A tryptophan on an exposed strand of the target is the most distinctive feature of this site, a broad aromatic surface beside a helix that offers both nonpolar and acidic side chains. The target is the type III secretion chaperone SycN from Verrucomicrobiaceae, and the binder is an 87-residue minibinder. Chaperones of this class hold secretion-system proteins in the bacterial cytosol before export. The structures below are models, and the labels of better or worse come from computed interface scores, not from measured affinities.

Target sequence: MTSLFDETLAEFGRSIGMEGLALRENNALMLDMQRLGTLAVELIGERSEDVSISLIRQIETPDESACARLLELCHYRAPAPFPARVGWTRSGQLLFAVRMDGYLFTLPNMHQALDWLTSLHDQSSTFVRSA

Starting binder sequence: MSEEEENREVLRRLKERVASGRYGFEPGPLSEQFEPYDDFVPKNKRLIKILGRLMYRLVRAEDDEEAERIARESIKELEEAIEEIES

Predicted complex (target, then binder):
Amino acid sequence: MTSLFDETLAEFGRSIGMEGLALRENNALMLDMQRLGTLAVELIGERSEDVSISLIRQIETPDESACARLLELCHYRAPAPFPARVGWTRSGQLLFAVRMDGYLFTLPNMHQALDWLTSLHDQSSTFVRSA
Amino acid sequence: MSEEEENREVLRRLKERVASGRYGFEPGPLSEQFEPYDDFVPKNKRLIKILGRLMYRLVRAEDDEEAERIARESIKELEEAIEEIES
């Protein structure tokens, strides 16, 4: 029986011209989206009940002031459709992520999350440089 | 939440991350990453600067032992800043 999660991923894939999008056996999907960056979708939490959606871009290592500005983009009082977090991959890539309950993982919310993460990366480009 | 409560929450969360070792990230492709922060960032500019310096230094850390030392130094900086703000 296909889960709602699997259906949403498949619908998302079709909406961007990619058939057969699905989580791998490690409950995650990584997808290179040419001009947007690397998209990651994961089931997280103790019972794999929540969804983490991340967008990752390669940037030049930011200075201290840029790091502070990155944190300010994710301030809890900033206007946002989803709370977002900022972080780094071990290889030094910039990551923005949102977390939502699994029942909220729908095609409209997936698109809204991706648009928001793209916007965060685009806003950051005014003070960090792509690599 | 008052600014005082926010500042203390920032310190508490960082201490928890240090106590958990590698900043406790959920399993998955992102589990190979460290994430110095979560969705709770203070509005106090001095604390944001300390956290920004922490992030900057963690990205450049060579190993987990250095990253832990850097994080513990930032805890001390946050403690000092919060005490001065509250005095």

The tryptophan is W88 of the target. In the starting model, M55 and V59 on the binder's second helix lay against it. The same helix ran along the target helix that carries E64, C67, A68, L71 and E72: I48 rested on A68 and E72, K45 formed a salt bridge with E72, and R53 formed one with E64. Ahead of that helix, a binder segment from P29 to V41 followed the target's strands and the loop at H75 and Y76. There, L30 made a backbone hydrogen bond to target E42, E32 made one to target R90, and Y37 and V41 both reached target L71. Each design below changed the current lead, which at first was this starting binder.

The first design carried R to H at position 53, on the binder's second helix. R53 had lain along target E64 and formed a salt bridge with it. Carrying this mutation, the binder was predicted to attach less firmly, and the current lead stayed as it was. H53 still touched E64 and made a hydrogen bond to it, but the salt bridge was gone, as was the backbone hydrogen bond from L30 to target E42. The likely reason is that histidine, mostly neutral near physiological pH, answers an acidic residue less well than arginine.

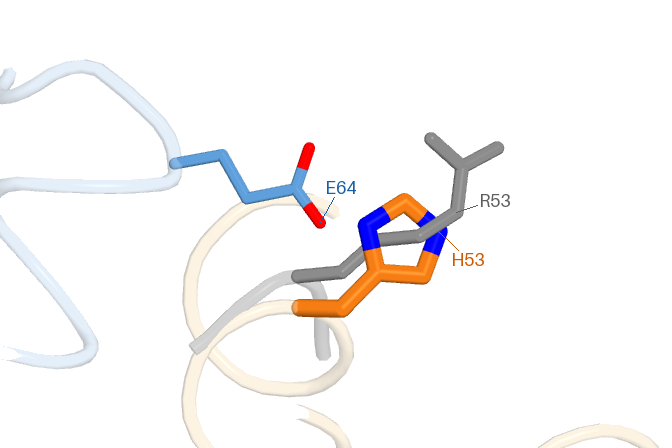
Close-up of R to H at position 53, with the old side chain in gray, the new one in orange and target E64 in blue. These views use one predicted model apiece and draw its polar contacts as dashes; some don't hold up in repeat predictions, and the text doesn't count them.

The next design carried L to M at position 51, also on the second helix, where L51 had only grazed target L71. The predicted change in binding was none, and the current lead was kept. M51 made the same glancing approach to L71. Both side chains are nonpolar and similar in size, so a neutral result at the margin of the interface is unsurprising.

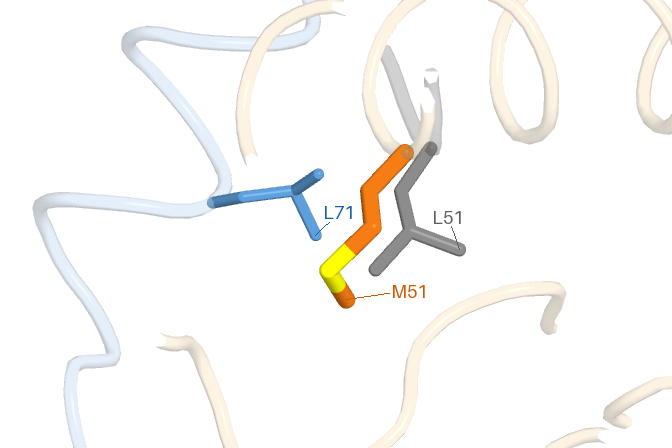
Close-up of L to M at position 51, with target L71 drawn.

V to W at position 41 followed, in the loop before the second helix. V41 had rested on target L71 and H75. Engagement of the target by this variant was predicted to wane, and the mutation was not carried forward. W41 still covered L71 and H75, and its backbone gained a hydrogen bond to H75. The contacts therefore do not explain the loss; the much greater bulk of tryptophan may have carried a cost that they do not show.

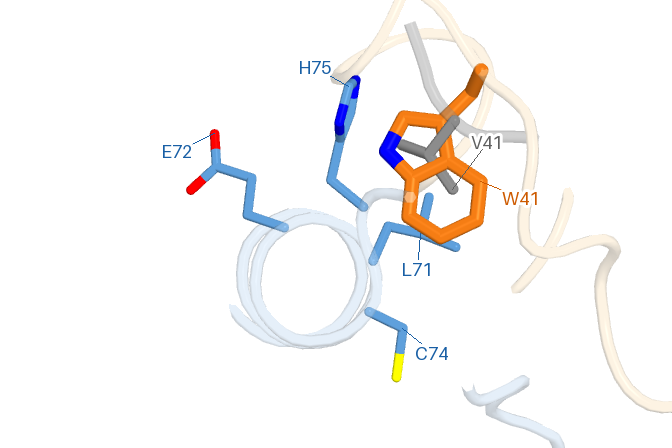
Close-up of V to W at position 41, with target L71, E72, C74 and H75 drawn.

Position 53 was then changed again, this time from R to Q, with the salt bridge to target E64 once more at stake. The complex was predicted to be looser than with the current lead, which remained in place. Q53 kept its packing against E64 but had no charge to pair with it. A new salt bridge between the binder's D39 and target R85 did not offset the change. As with histidine, loss of arginine's positive charge is the plausible cause.

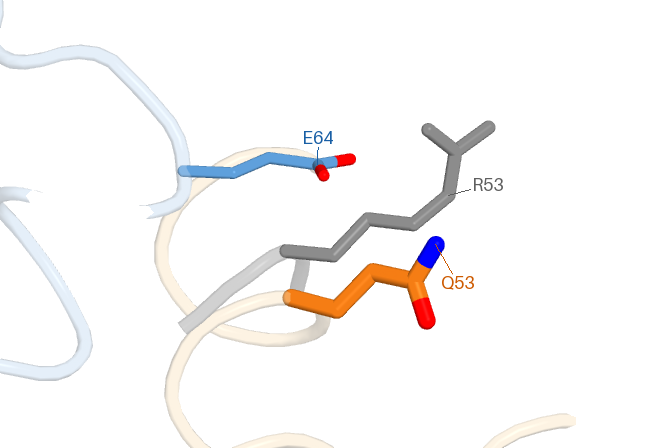
Close-up of R to Q at position 53, with target E64 drawn.

I to F at position 48 came next. I48 had sat on the second helix against target A68 and the side chain of E72. After this mutation, the binder was predicted to show a large loss in affinity relative to the current lead, which was retained. The model no longer placed the binder reliably, so no new contacts could be read. The larger, rigid ring of phenylalanine may simply not have fitted where isoleucine did.

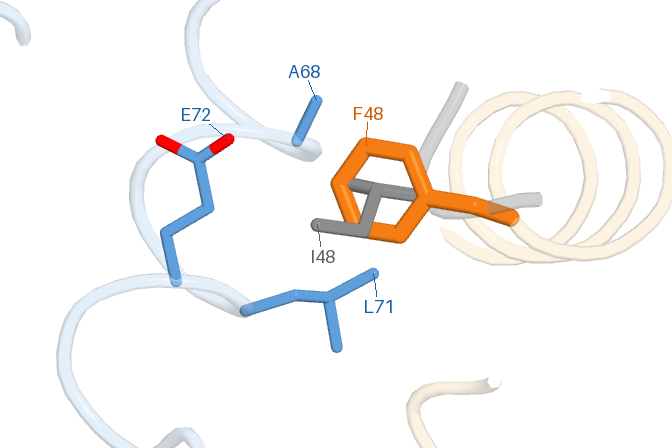
Close-up of I to F at position 48, with target A68, L71 and E72 drawn.

The following design carried E to Q at position 26, in the loop ahead of the strand segment, where E26 had held no steady contact with the target. Carrying this mutation, the binder was predicted to attach with equal firmness, and the current lead did not change. Q26 also made no lasting contact, although the binder's Q33 now touched target L95. Removing a charge that had no steady partner would be expected to matter little.

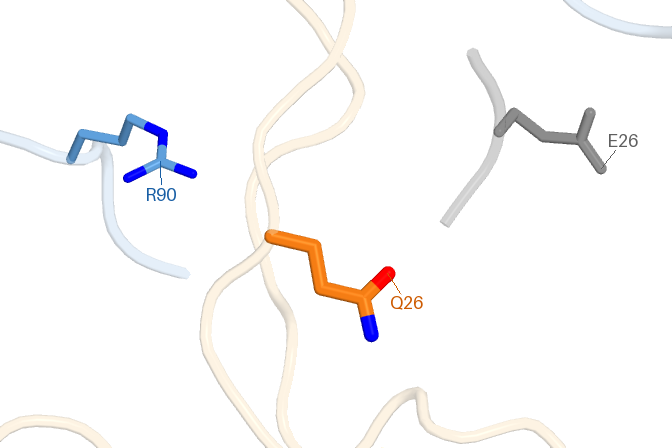
Close-up of E to Q at position 26, with the old binder laid onto the new pose and target R90 drawn.

G to K at position 52 altered the second helix where it ran close to the target helix; G52 had lightly touched target E64, C67, A68 and L71. The predicted change in binding was a large decrease, and the current lead was kept. The binding pose was lost to confident prediction, leaving no contacts to interpret. A long side chain probably had no room at a place that glycine had filled without one.

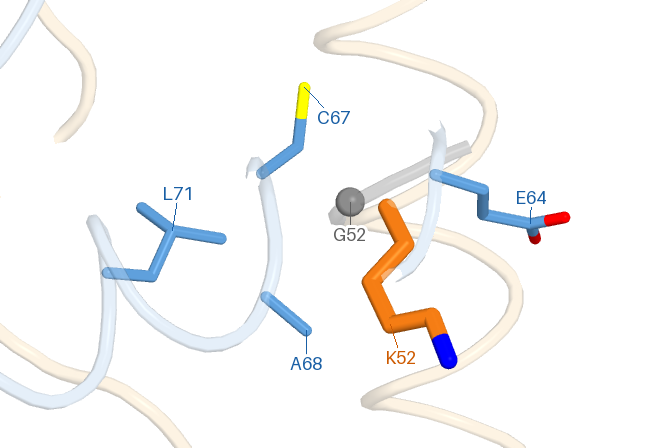
Close-up of G to K at position 52, with target E64, C67, A68 and L71 drawn.

D to F at position 38 changed the first strand of the binder. D38 had come only marginally near target R85. Engagement of the target by this variant was predicted to intensify, and it became the current lead. F38 lay against target L71, while nearby L30 reached target I56 and F34 reached target G87 and T89. An aromatic ring suits a leucine better than a charged carboxylate does, which is the likely source of the gain.

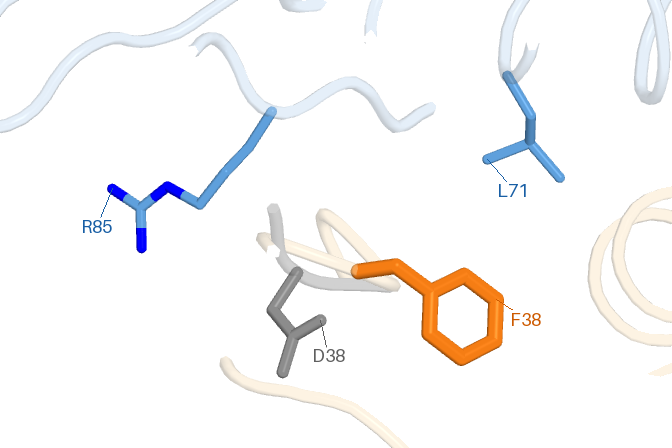
Close-up of D to F at position 38, with target L71 and R85 drawn.

On that new lead, E to K at position 35 reversed a charge on the same strand. E35 had made no steady contact with the target. The complex was predicted to be tighter than with the current lead, and the mutation was carried forward. K35 itself only skimmed target W88. Elsewhere, L30 now rested on target E42, and F34 on target I56 and Q93. The contacts of K35 are too slight to explain the gain, and its cause remains open.

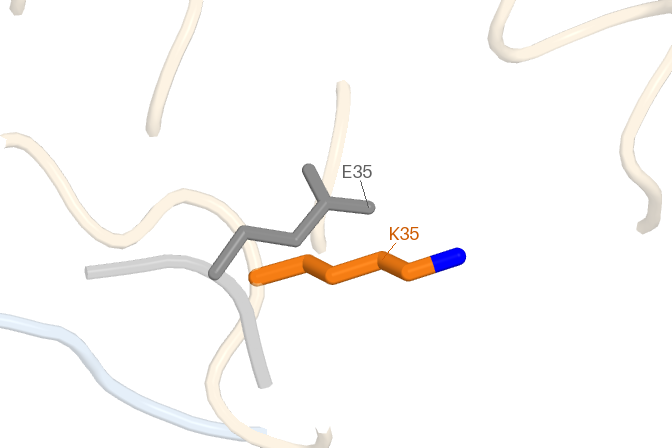
Close-up of E to K at position 35, with no target residue close enough to be drawn.

D to E at position 39, in the loop just after the first strand, kept the charge and lengthened the side chain. D39 had hardly met target R85. After this mutation, the binder was predicted to show parity in affinity with the current lead, which stayed in place. E39 lay along R85 and formed a salt bridge with it. F25 also touched target L95 and A97, and K35 paired with target W88 through the backbone. These additions would suggest a gain, and the contacts do not say why none was predicted.

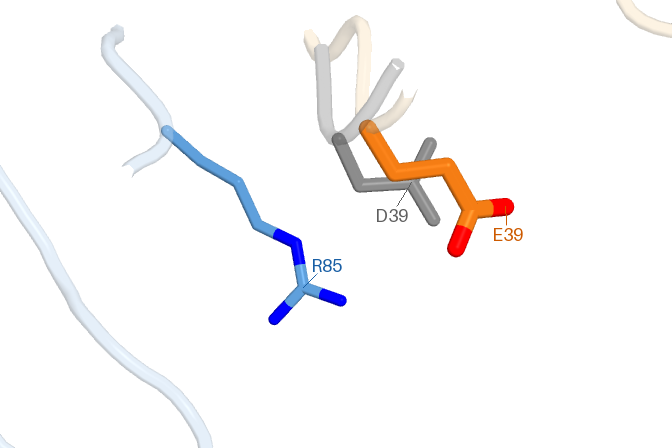
Close-up of D to E at position 39, with target R85 drawn.

G to R at position 52 returned to the glycine that lay close to target E64, C67, A68 and L71. Carrying this mutation, the binder was predicted to attach far less firmly, and the current lead was unchanged. Again the model gave no trustworthy placement and no contacts to read. Lysine and arginine are both long and positively charged, so the nearby acidic E64 evidently did not rescue either; lack of space is the simplest inference.

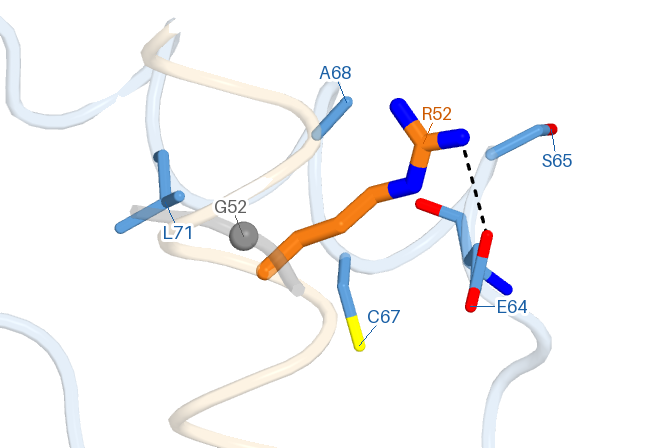
Close-up of G to R at position 52, with target E64, S65, C67, A68 and L71 drawn.

M to W at position 55 enlarged a side chain on the second helix. In the current lead, M55 had covered target C67, L71, V86, G87 and W88. The predicted change in binding was none, and methionine was retained. W55 kept all of those contacts and added target L70, while V59 gained a backbone hydrogen bond to target R90. Both side chains are large and largely nonpolar, which may be why the surface accepted either.

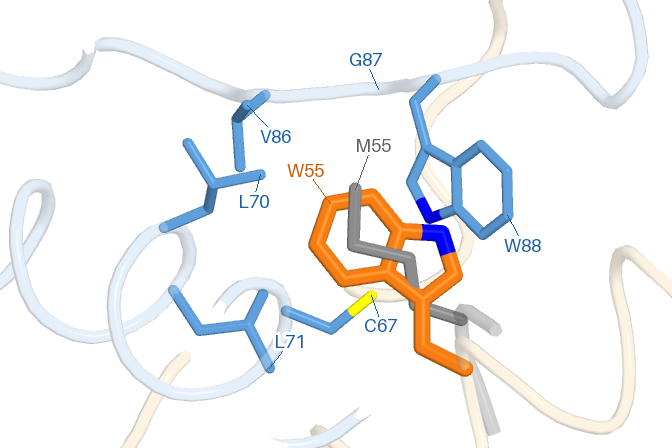
Close-up of M to W at position 55, with target C67, L70, L71, V86, G87 and W88 drawn.

F to W at position 38 tested a larger aromatic on the first strand, where F38 had rested on target L71. Engagement of the target by this variant was predicted to wane, so F38 stayed in the current lead. W38 only brushed target L71, R85 and V86. F34 lost its hold on target W88, and M55 lost C67 and G87. The extra bulk of tryptophan probably fitted poorly, despite its aromatic character.

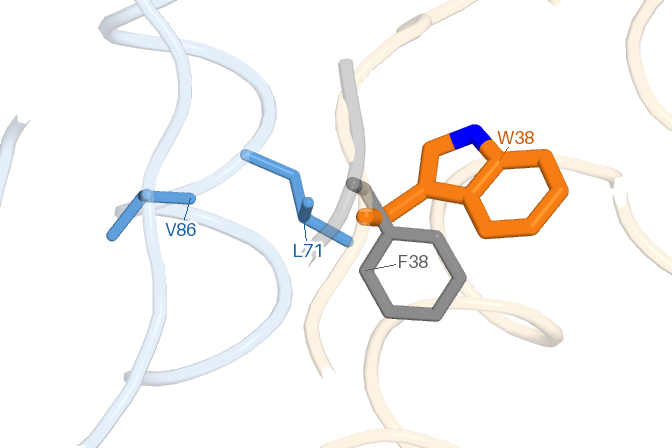
Close-up of F to W at position 38, with target L71 and V86 drawn.

V to I at position 59 made a small extension on the second helix, where V59 had touched target W88, T89 and R90. The complex was predicted to be tighter than with the current lead, and I59 was carried forward. I59 kept W88 and reached target P62, but left T89 and R90. P29 gained contact with target E42, and both E32 and Q33 gained backbone hydrogen bonds to target R90; S31 lost one to E42, and F34 left I56 and W88. The slightly larger nonpolar side chain may have filled the space beside P62 and W88 better, though the wider shifts leave some doubt.

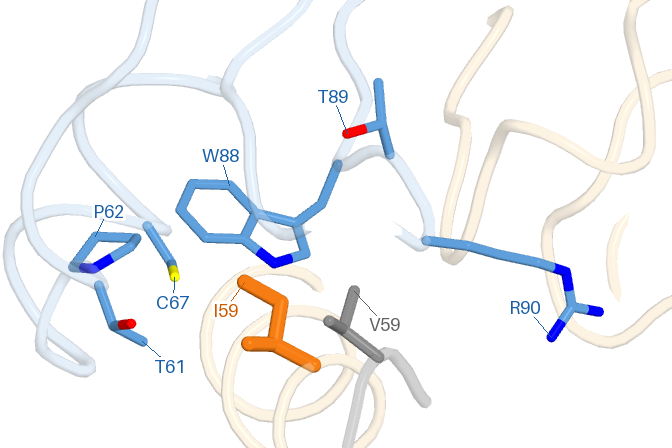
Close-up of V to I at position 59, with target T61, P62, C67, W88, T89 and R90 drawn.

P to W at position 36 changed a first-strand residue that had both packed against target W88 and paired with it through the backbone. After this mutation, the binder was predicted to show parity in affinity with the current lead, which was kept. W36 held the backbone pairing but lost the side-chain packing. P29 gained target N27 and A28, while Y37 lost target L95. Retention of the backbone link may have helped to keep the balance even.

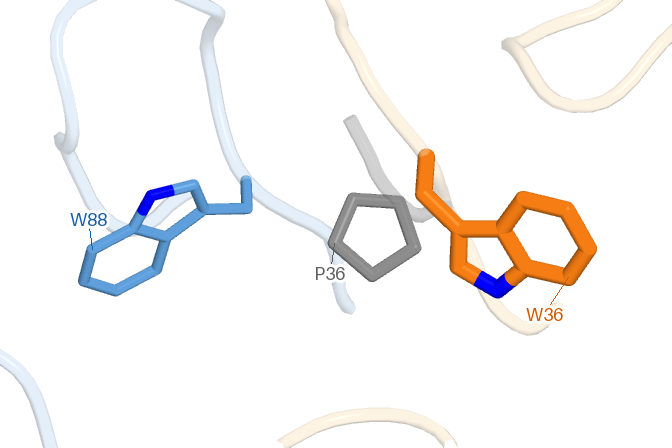
Close-up of P to W at position 36, with target W88 drawn.

F to Y at position 34 added a hydroxyl to a loop residue that had rested on target T89 and L95. Carrying this mutation, the binder was predicted to attach less firmly, and F34 was retained. Y34 kept L95 but lost T89. P36 lost its backbone pairing with target W88 and Y37 its contact with L95, although E26 gained target R99, P29 gained A28 and M55 gained W88. The added polar group may have been unwelcome next to a nonpolar leucine.

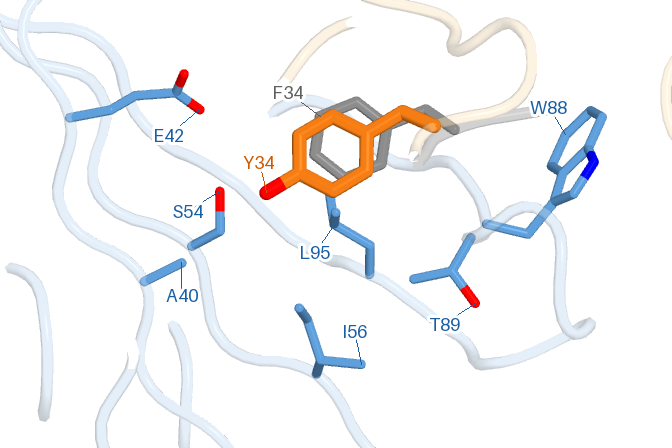
Close-up of F to Y at position 34, with target A40, E42, S54, I56, W88, T89 and L95 drawn.

M to S at position 55 then shortened the side chain that, in the current lead, had covered target C67 and L71. The predicted change in binding was a decrease, and M55 was kept. S55 still met C67 but no longer reached L71, and the side chain of R60 lost its hydrogen bond to the backbone of target P62. Serine is small and polar, so it probably left nonpolar surface uncovered that methionine and tryptophan could both fill.

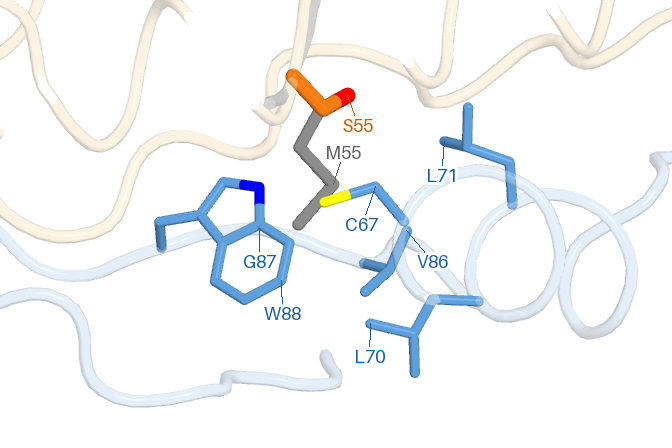
Close-up of M to S at position 55, with target C67, L70, L71, V86, G87 and W88 drawn.

F to Q at position 38 replaced the ring that had lain against target L71, in a residue whose backbone also paired with target V86. Engagement of the target by this variant was predicted to wane, and the current lead stood. Q38 retained both interactions. P36, however, lost its backbone pairing with target W88, and Y37 lost L95, while P29 gained A28, K35 gained W88 and V41 gained C74. A polar amide is probably a weaker partner for leucine than a phenyl ring, even where contact persists.

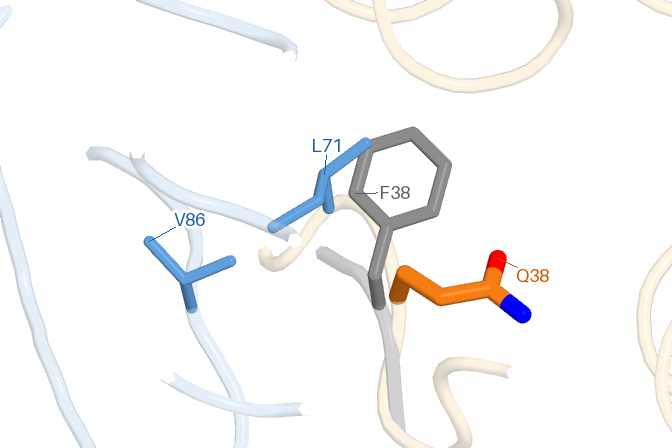
Close-up of F to Q at position 38, with target L71 and V86 drawn.

E to D at position 32 shortened an acidic side chain in the loop before the first strand, where the backbone of E32 had made a hydrogen bond to target R90. The complex was predicted to be looser than with the current lead, and E32 was retained. D32 kept that backbone bond. Farther away, M1 lost its backbone hydrogen bond to target R77, E6 left target Y76, and P36 lost its pairing with W88; F25 gained L95, E26 gained R99 and P29 gained N27. The contacts at position 32 itself do not account for the loss.

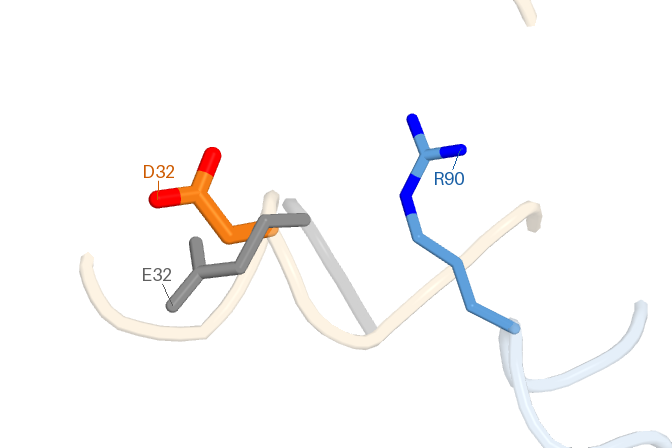
Close-up of E to D at position 32, with target R90 drawn.

The best design overall was therefore the starting binder with D to F at position 38, E to K at position 35 and V to I at position 59, and its predicted binding was far better than that of the start.

Final binder sequence: MSEEEENREVLRRLKERVASGRYGFEPGPLSEQFKPYFDFVPKNKRLIKILGRLMYRLIRAEDDEEAERIARESIKELEEAIEEIES

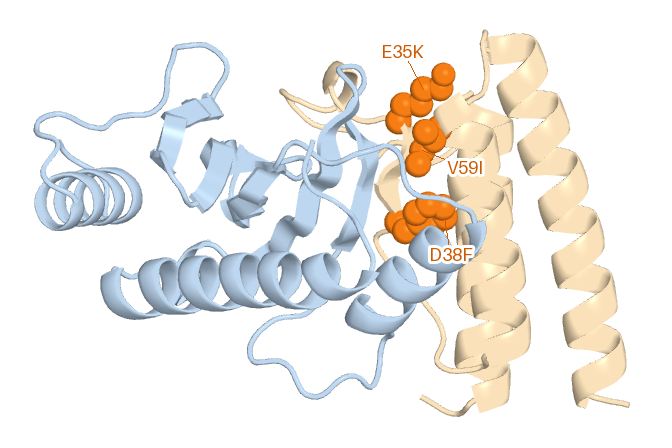
The whole final complex, with the target in pale blue, the binder in pale orange and the side chains that differ from the start as orange spheres.

In the final model, the interface rested on two parts of the binder. On the first strand, K35 and P36 paired through their backbones with target W88, and F38 paired with V86 while its ring covered L71. On the second helix, I48 lay on A68 and E72, M55 on C67 and L71, and I59 on P62 and W88.

For this target, the predictions favored phenylalanine at position 38 over aspartate, tryptophan or glutamine: a nonpolar ring, but not the largest one. Position 55 wanted a large, mainly nonpolar side chain, with methionine and tryptophan equivalent and serine too small and polar. Isoleucine was preferred to valine at position 59 and to phenylalanine at position 48, and phenylalanine to tyrosine at position 34. Arginine at position 53 outranked both neutral replacements opposite target E64, although the final model showed packing there without the salt bridge. Lysine was favored over glutamate at position 35, and glutamate over aspartate at position 32, for reasons the contacts left unclear.

The predictions also advised against any long, charged side chain at position 52, where glycine lay close to the target helix, and against tryptophan in place of valine at position 41. Positions 26, 36, 39 and 51 tolerated the single replacements tried. At position 39, even a new salt bridge with target R85 brought no predicted gain, a reminder that an added contact is not by itself an improvement.